A proline in a surface loop marks this site on the target, a bacterial response regulator. An exposed phenylalanine lies on a neighbouring loop, and an adjacent helix presents a tryptophan among arginines.

Target: MAESPHVLIVDDSARMVALLKRWLERADFRVTGVTTIQEAFAFLDNHVTDWVITDVMLPTGDGMDILERARVQQPGAKVVVMTAFGSQATRQRALSLGAYAFLSKPFSSQALLAILTRSADAADSS

Starting minibinder, 65 residues: PPESDELVDKILKRFIAFHKEKMKELEELSKKSGVPVDVYKKEYGKQFNKILSEFFEEELKKAAQ

Backbone model:
Amino acid sequence: MAESPHVLIVDDSARMVALLKRWLERADFRVTGVTTIQEAFAFLDNHVTDWVITDVMLPTGDGMDILERARVQQPGAKVVVMTAFGSQATRQRALSLGAYAFLSKPFSSQALLAILTRSADAADSS
Amino acid sequence: PPESDELVDKILKRFIAFHKEKMKELEELSKKSGVPVDVYKKEYGKQFNKILSEFFEEELKKAAQ
Repeated sequence: MAESPHVLIVDDSARMVALLKRWLERADFRVTGVTTIQEAFAFLDNHVTDWVITDVMLPTGDGMDILERARVQQPGAKVVVMTAFGSQATRQRALSLGAYAFLSKPFSSQALLAILTRSADAADSS
Repeated sequence: PPESDELVDKILKRFIAFHKEKMKELEELSKKSGVPVDVYKKEYGKQFNKILSEFFEEELKKAAQ
């Protein structure tokens, strides 16, 4: 049996990280949560992940840099960008940089899980 | 018990409803003031993590009483 898929969560809010971790672990994902851009970079440099879920605005840096780093270092990983801002410009920039999806906070567990599970269904055509 | 999966999911649904009402308030404020709504939404977004944490703390206190 293949290992459960792994998700790296990047958000400066411990409450947000705890919410997302709770939902994803209940859905049988393995989850690592970090609150700074430096921690996210260290993880991407040293560990493999299937998914990255990152906030755009971090006190320690720009979450778009996390998207770009993941696209270079782990091109097989899918990156979901989230934000409370919801601006069209931010959304368009994330998608143009190769984000798999964009989520406006707040969102439901169902909305998140639909994104993370639709790729597996679409890709499994053997 | 505090922070059960069911309680947390229930609180989040309430927060989503709260957020929708707040967005309606910002739209109305924009109409009254003539200030673009994105100005109000940007300010709300800067406080989002704080608002979420405070909302959860309040709801968890209510559930513990």

The binder's first helix runs past target Arg22, Trp23, Arg26 and Pro106, and its second stretches from target Phe85 to Arg15. All structures and outcomes here are computed, and none has been checked by experiment. Mutations are always in the binder, and each candidate is compared with the working design, the best so far.

## Candidate 1

Val8 to Ile, Ser53 to Asp and Phe56 to Tyr alter residues that respectively rest on target Arg22, graze Arg15 and lie against Arg15. The set is predicted to weaken binding and is dropped. Asp53 and Glu57 gain salt bridges to target Arg15, perhaps outweighed as Asp9 loses target Arg26 and Leu52 leaves Arg15.

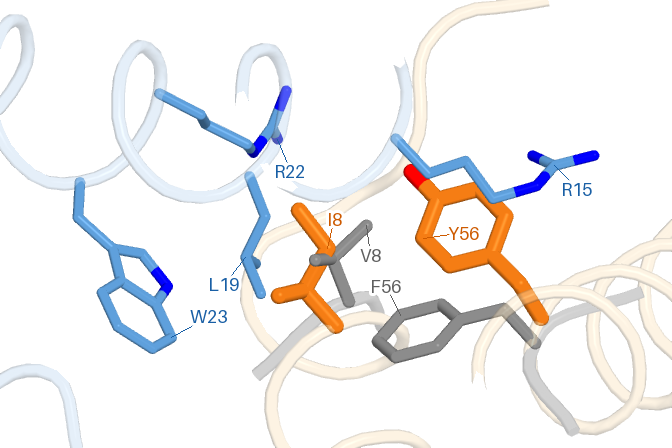
Val8 to Ile and Phe56 to Tyr near target Arg15 and Arg22, with old side chains gray, new ones orange and target residues blue. The close-ups each come from a single predicted structure, whose polar contacts are dashed; the text goes by what most predictions agree on, which may be fewer bonds.

## Candidate 2

Asp5 to Phe replaces the partner of target Arg22 and Arg26, Lys42 to Leu a Phe85 contact, and Leu52 to Tyr and Phe56 to Glu two Arg15 contacts. This is expected to be a much weaker binder. No reliable pose emerges, though losing Asp5's charge plausibly contributes.

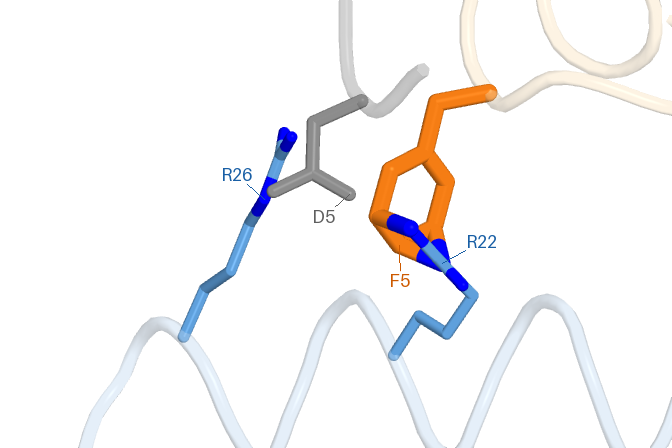
Asp5 to Phe beside target Arg22 and Arg26.

## Candidate 3

Gly45 to Ala comes with Leu52 to Gln, Ser53 to Asp and Glu57 to Asp. Gly45 only brushes target Ala84 and Phe85; Leu52 leans on target Arg15, Ser53 grazes it, and Glu57 has no stable partner. The model finds this more likely to bind, and it becomes the working design. Ala45's methyl settles against target Ala84 and Phe85, while both new aspartates pair with Arg15. Either packing or charge could explain the gain.

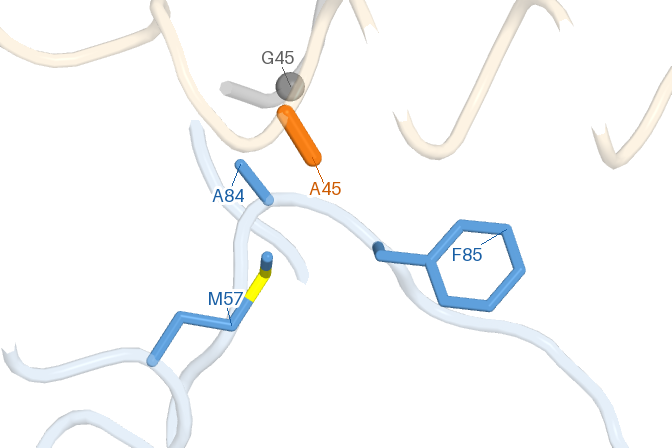
Gly45 to Ala beside target Met57, Ala84 and Phe85.

## Candidate 4

Leu12 to Tyr, Lys13 to Glu, Asn49 to Asp and Asp57 to Glu come together. Leu12 touches target Trp23, Lys13 is free, Asn49 hydrogen-bonds to target Asp11 and Asp12, and Asp57 pairs with Arg15. Predicted binding is about level, so the working design stays. Tyr12 adds packing and a hydrogen bond to the target's Phe107 backbone. Asp49 pairs with target Lys105 but crowds Asp11, Asp12 and Asp55, so gains and repulsion may cancel.

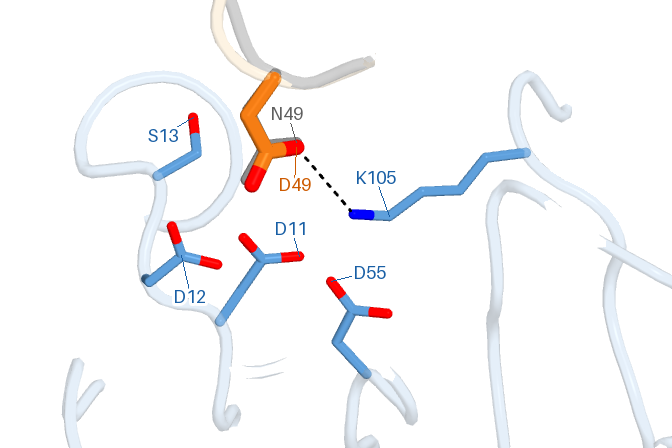
Asn49 to Asp among target Asp11, Asp12, Asp55 and Lys105.

## Candidate 5

Gln52 to Leu and Asp53 to Ser reverse earlier mutations, where Gln52 skims target Met16 and Asp53 pairs with Arg15. Expected binding hardly moves, and neither is kept. Leu52 regains target Arg15 as the salt bridge goes, suggesting that candidate 3 owes more to Ala45, Asp57 or both.

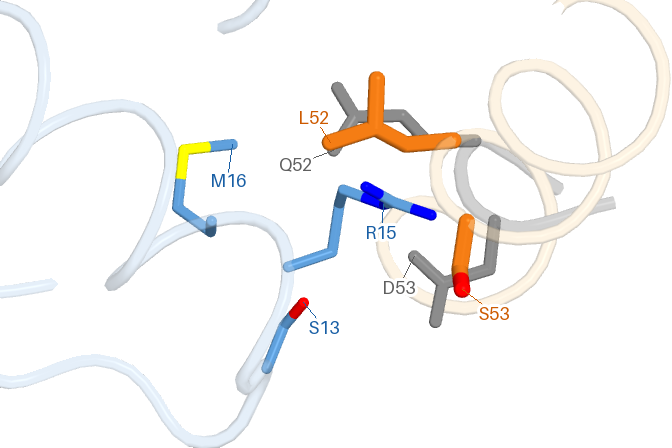
Gln52 to Leu and Asp53 to Ser near target Arg15 and Met16.

## Candidate 6

Asp5 to Glu lengthens the acid at target Arg22 and Arg26, and Ala45 to Tyr enlarges the residue against Ala84 and Phe85. Binding is far less likely, by the model. The binder cannot be placed reliably; a ring may be too large where a methyl fits.

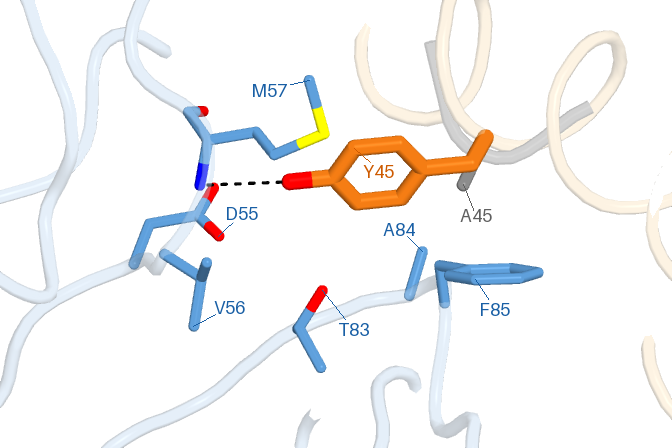
Ala45 to Tyr near target Met57, Ala84 and Phe85.

## Candidate 7

Asp9 to Tyr changes a residue grazing target Trp23, and Asp38 to Met one resting on Phe85. A weaker binder is expected. Met38 adds target Ser87, but Tyr9 merely skims target Gln110, and removing an acid near the arginines may be costly.

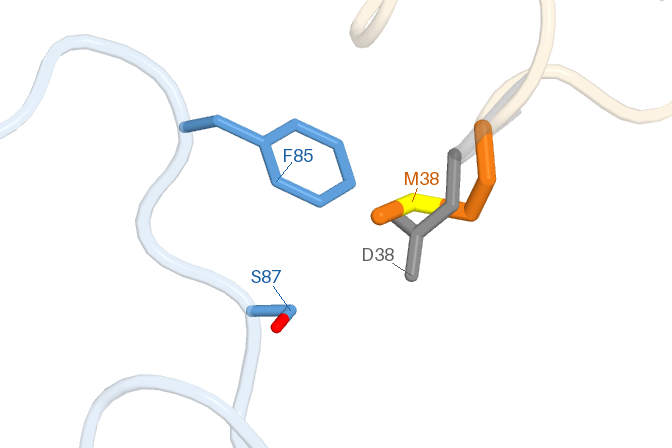
Asp38 to Met beside target Phe85 and Ser87.

## Candidate 8

Asp5 to Glu, at target Arg22 and Arg26, joins Asp38 to Arg, Lys41 to Glu and Lys42 to Arg, all against target Phe85. Together they are predicted to weaken binding. Glu5 keeps only the Arg26 salt bridge and Arg38 largely leaves Phe85; either loss could matter.

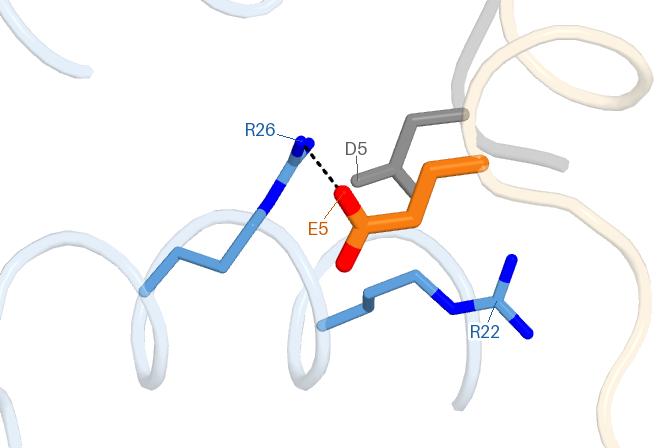
Asp5 to Glu beside target Arg22 and Arg26.

## Candidate 9

His19 to Phe and Phe48 to Lys change residues covering target Pro106, Gln52 to Asp one near Met16, and Phe56 to Leu one on Arg15. Predicted binding falls sharply, with no dependable pose. One likely problem is putting a charge where Phe48 covers target Ala84, Lys105 and Pro106.

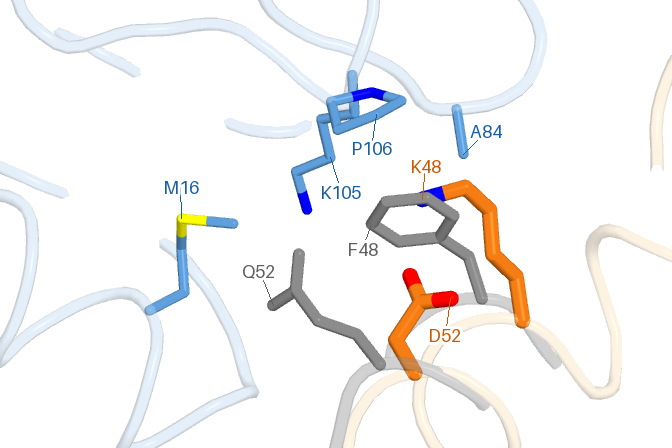
Phe48 to Lys and Gln52 to Asp, laid onto the earlier design's pose, near target Met16, Lys105 and Pro106.

## Candidate 10

Leu12 to Gln alters a contact with target Trp23, and Asn49 to Ala removes the amide bonded to target Asp11 and Asp12. The pair is predicted to strengthen binding and is carried forward. Gln12 keeps Trp23 and hydrogen-bonds to the target's Phe107 backbone, while Asp9 engages target Trp23 and Arg26. Ala49 scarcely meets the target and may spare the cost of burying a polar group, but neither mutation is tested alone.

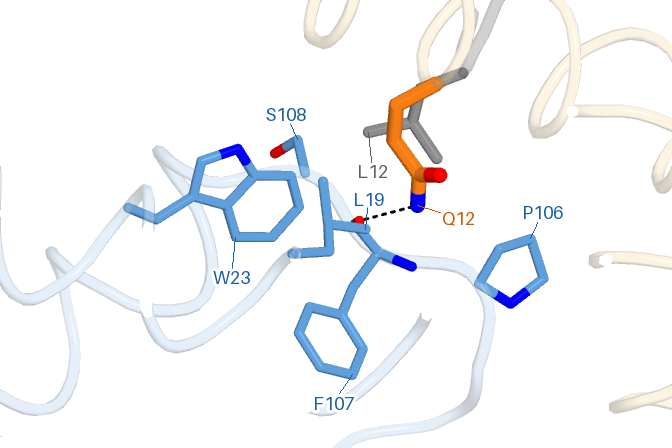
Leu12 to Gln beside target Trp23 and Phe107.

## Candidate 11

Val8 to Glu acts at target Arg22, and Phe48 to Trp over Ala84, Lys105 and Pro106. The result is expected to be a far weaker binder. Glu8 gains a salt bridge to Arg22 and Trp48 keeps the same neighbours, so the contacts don't explain it.

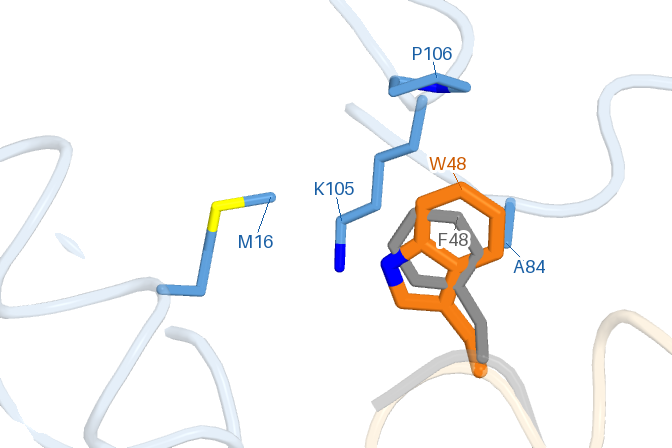
Phe48 to Trp over target Ala84, Lys105 and Pro106.

## Candidate 12

Glu3 to Ile replaces a residue holding target Arg22 by both charge and backbone, and Ala49 to Gln one just reaching Ser13. The model makes this less likely to bind. Ile3 keeps only the backbone bond, and Gln49 hydrogen-bonds to target Ser13. The lost charge or the added bulk may be responsible.

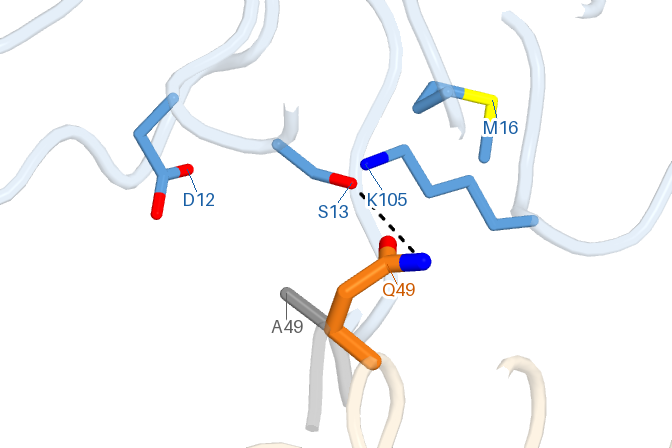
Ala49 to Gln near target Asp12, Ser13 and Lys105.

## Candidate 13

Phe15 to Val shrinks a contact with target Pro106, Gln52 to His changes a loose neighbour of Met16, and Asp53 to Ile removes an acid paired with Arg15. Much weaker binding is predicted. The pose is uncertain, leaving the lost ring and charge as suspects only.

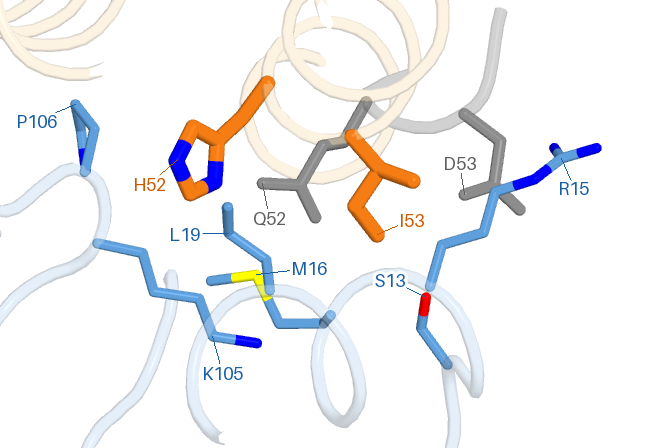
Gln52 to His and Asp53 to Ile near target Arg15 and Met16.

## Candidate 14

Val8 to Asp, Ile16 to Leu and Asp38 to Phe change contacts with target Arg22, the Pro106 loop and Phe85, respectively. By the model, binding becomes far less likely. Leu16 keeps its partners and Phe38 hardly reaches Phe85. Asp8 pairs with target Arg22, but Asp5 loses Arg26. As in candidate 11, an acid may be a poor substitute for nonpolar packing at position 8.

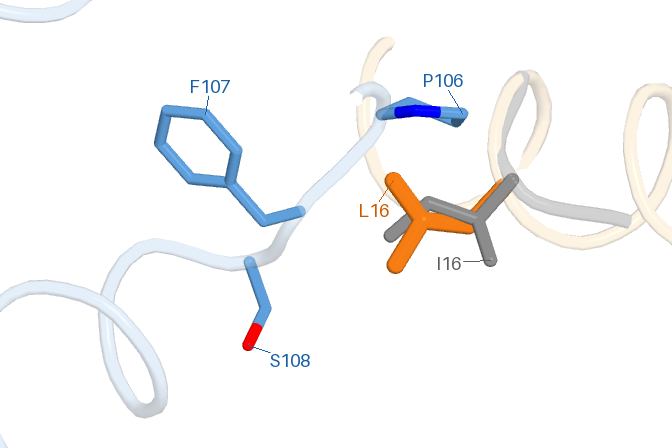
Ile16 to Leu against target Pro106, Phe107 and Ser108.

## Candidate 15

Gln12 to Gly and Ile16 to Val trim residues on target Trp23 and the Pro106 loop. Gln52 to Leu and Asp57 to His change a glancing contact and a salt bridge at target Arg15. This is expected to weaken binding greatly. Leu52 gains packing, but positions 12 and 57 disengage, Val16 retains only Pro106, and Asp53 loses Arg15, probably too much to repay.

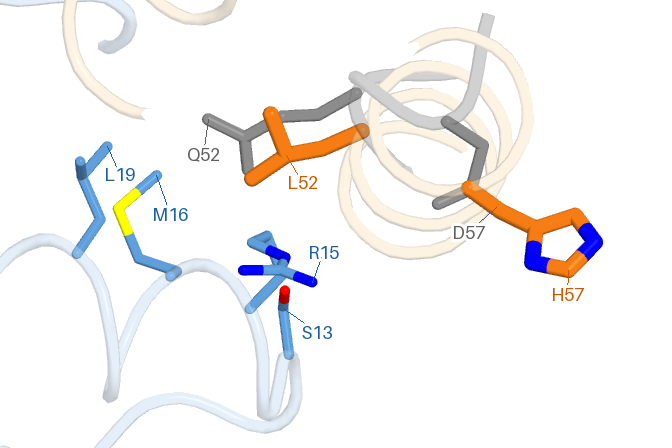
Gln52 to Leu and Asp57 to His near target Arg15 and Met16.

## Candidate 16

Lys46 to Arg, at the edge of target Met57, accompanies Asp53 to Glu, at a salt bridge with Arg15. The prediction is essentially unchanged, and the working design stands. Arg46 stays peripheral and Glu53 loses the bridge, which therefore seems dispensable.

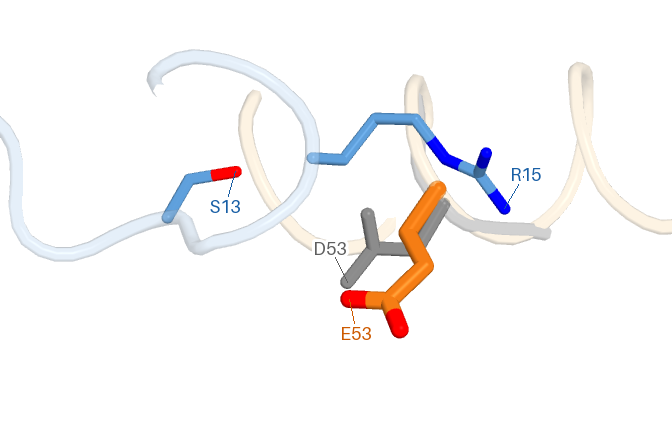
Asp53 to Glu beside target Ser13 and Arg15.

## Candidate 17

Pro1 to Ser changes the free terminus, while Val8 to Ile and Phe56 to Tyr revisit target Arg22 and Arg15. This is expected to be a stronger binder and becomes the working design. The partners stay the same, so the cause is unclear. The latter two mutations also appear in candidate 1, suggesting that their context matters or that Ser1 contributes.

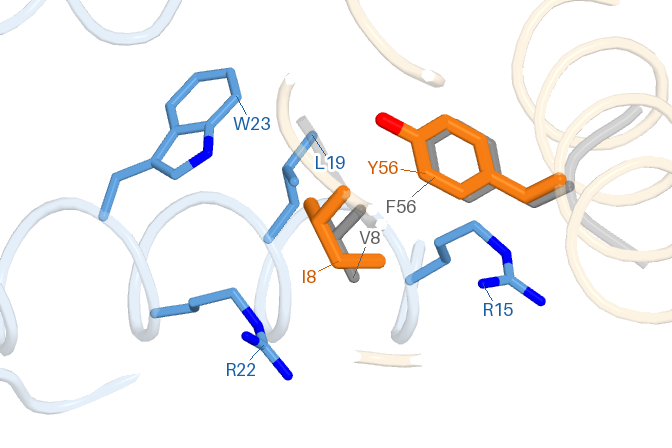
Val8 to Ile and Phe56 to Tyr near target Arg15 and Arg22.

## Candidate 18

Glu3 to Asp and Gln12 to Glu alter hydrogen-bond partners of target Arg22 and Phe107; Asp38 to Leu and Ala45 to Phe alter contacts with Phe85. Predicted binding is far weaker. Asp3 disengages, and Glu12, lacking an amide donor, loses the Phe107 bond. Leu38 and Phe45 still meet Phe85, but Lys41 leaves it and Ile16 leaves Phe107, perhaps because the ring shifts the binder.

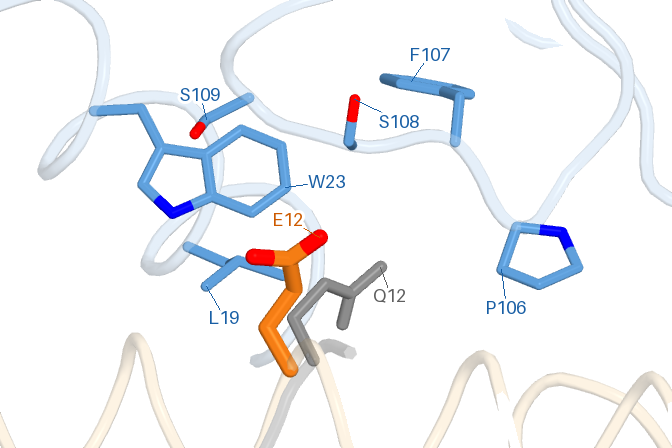
Gln12 to Glu beside target Trp23 and Phe107.

## Candidate 19

Asp5 to Lys and Asp57 to Ala remove acids paired with the target's arginines, and Phe48 to Tyr modifies the ring on Pro106. The model rates this less likely to bind. Tyr48 keeps its contacts, but Lys5 faces the positive target Arg26 and Ala57 only grazes Arg15, pointing to an electrostatic cost.

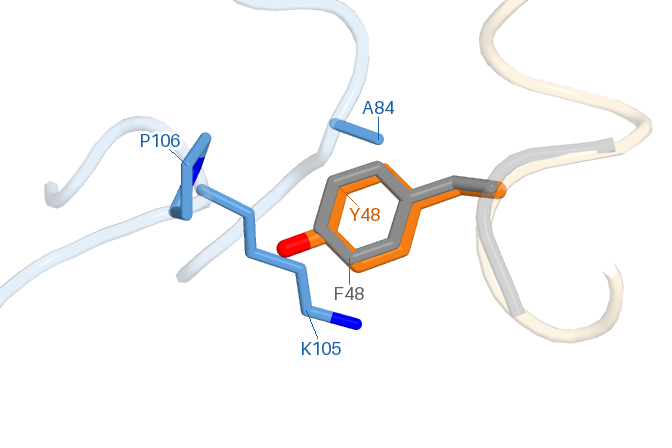
Phe48 to Tyr over target Ala84, Lys105 and Pro106.

## What the target wants

Candidate 17 is the best overall and is expected to be a far stronger binder than the start. It carries Ser1, Ile8, Gln12, Ala45, Ala49, Gln52, Asp53, Tyr56 and Asp57.

Its sequence: SPESDELIDKIQKRFIAFHKEKMKELEELSKKSGVPVDVYKKEYAKQFAKIQDEFYDEELKKAAQ

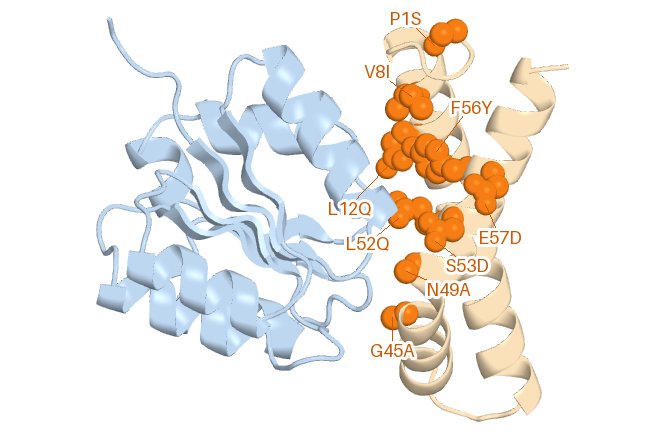
The final complex, with the target pale blue, the binder pale orange and side chains that differ from the start as orange spheres.

Because mutations come in groups, each preference is an inference. The predictions favor covering target Pro106 with binder Phe15, Ile16, His19 and Phe48, with Gln12 lying on target Trp23 and bonding to the Phe107 backbone. They favor alanine at binder position 45, against target Ala84 and Phe85, and at 49, near the target's aspartates. Binder Asp38, Lys41 and Lys42 complete the packing on Phe85.

At the target's arginines, the predictions favor both charge and packing: acids at binder positions 5, 9 and 57, less critically 53, with a branched nonpolar residue at 8 and an aromatic at 56. They disfavor designs with a ring at 45, an acid at 8, a positive charge at 5 or 48, or smaller side chains against the proline loop.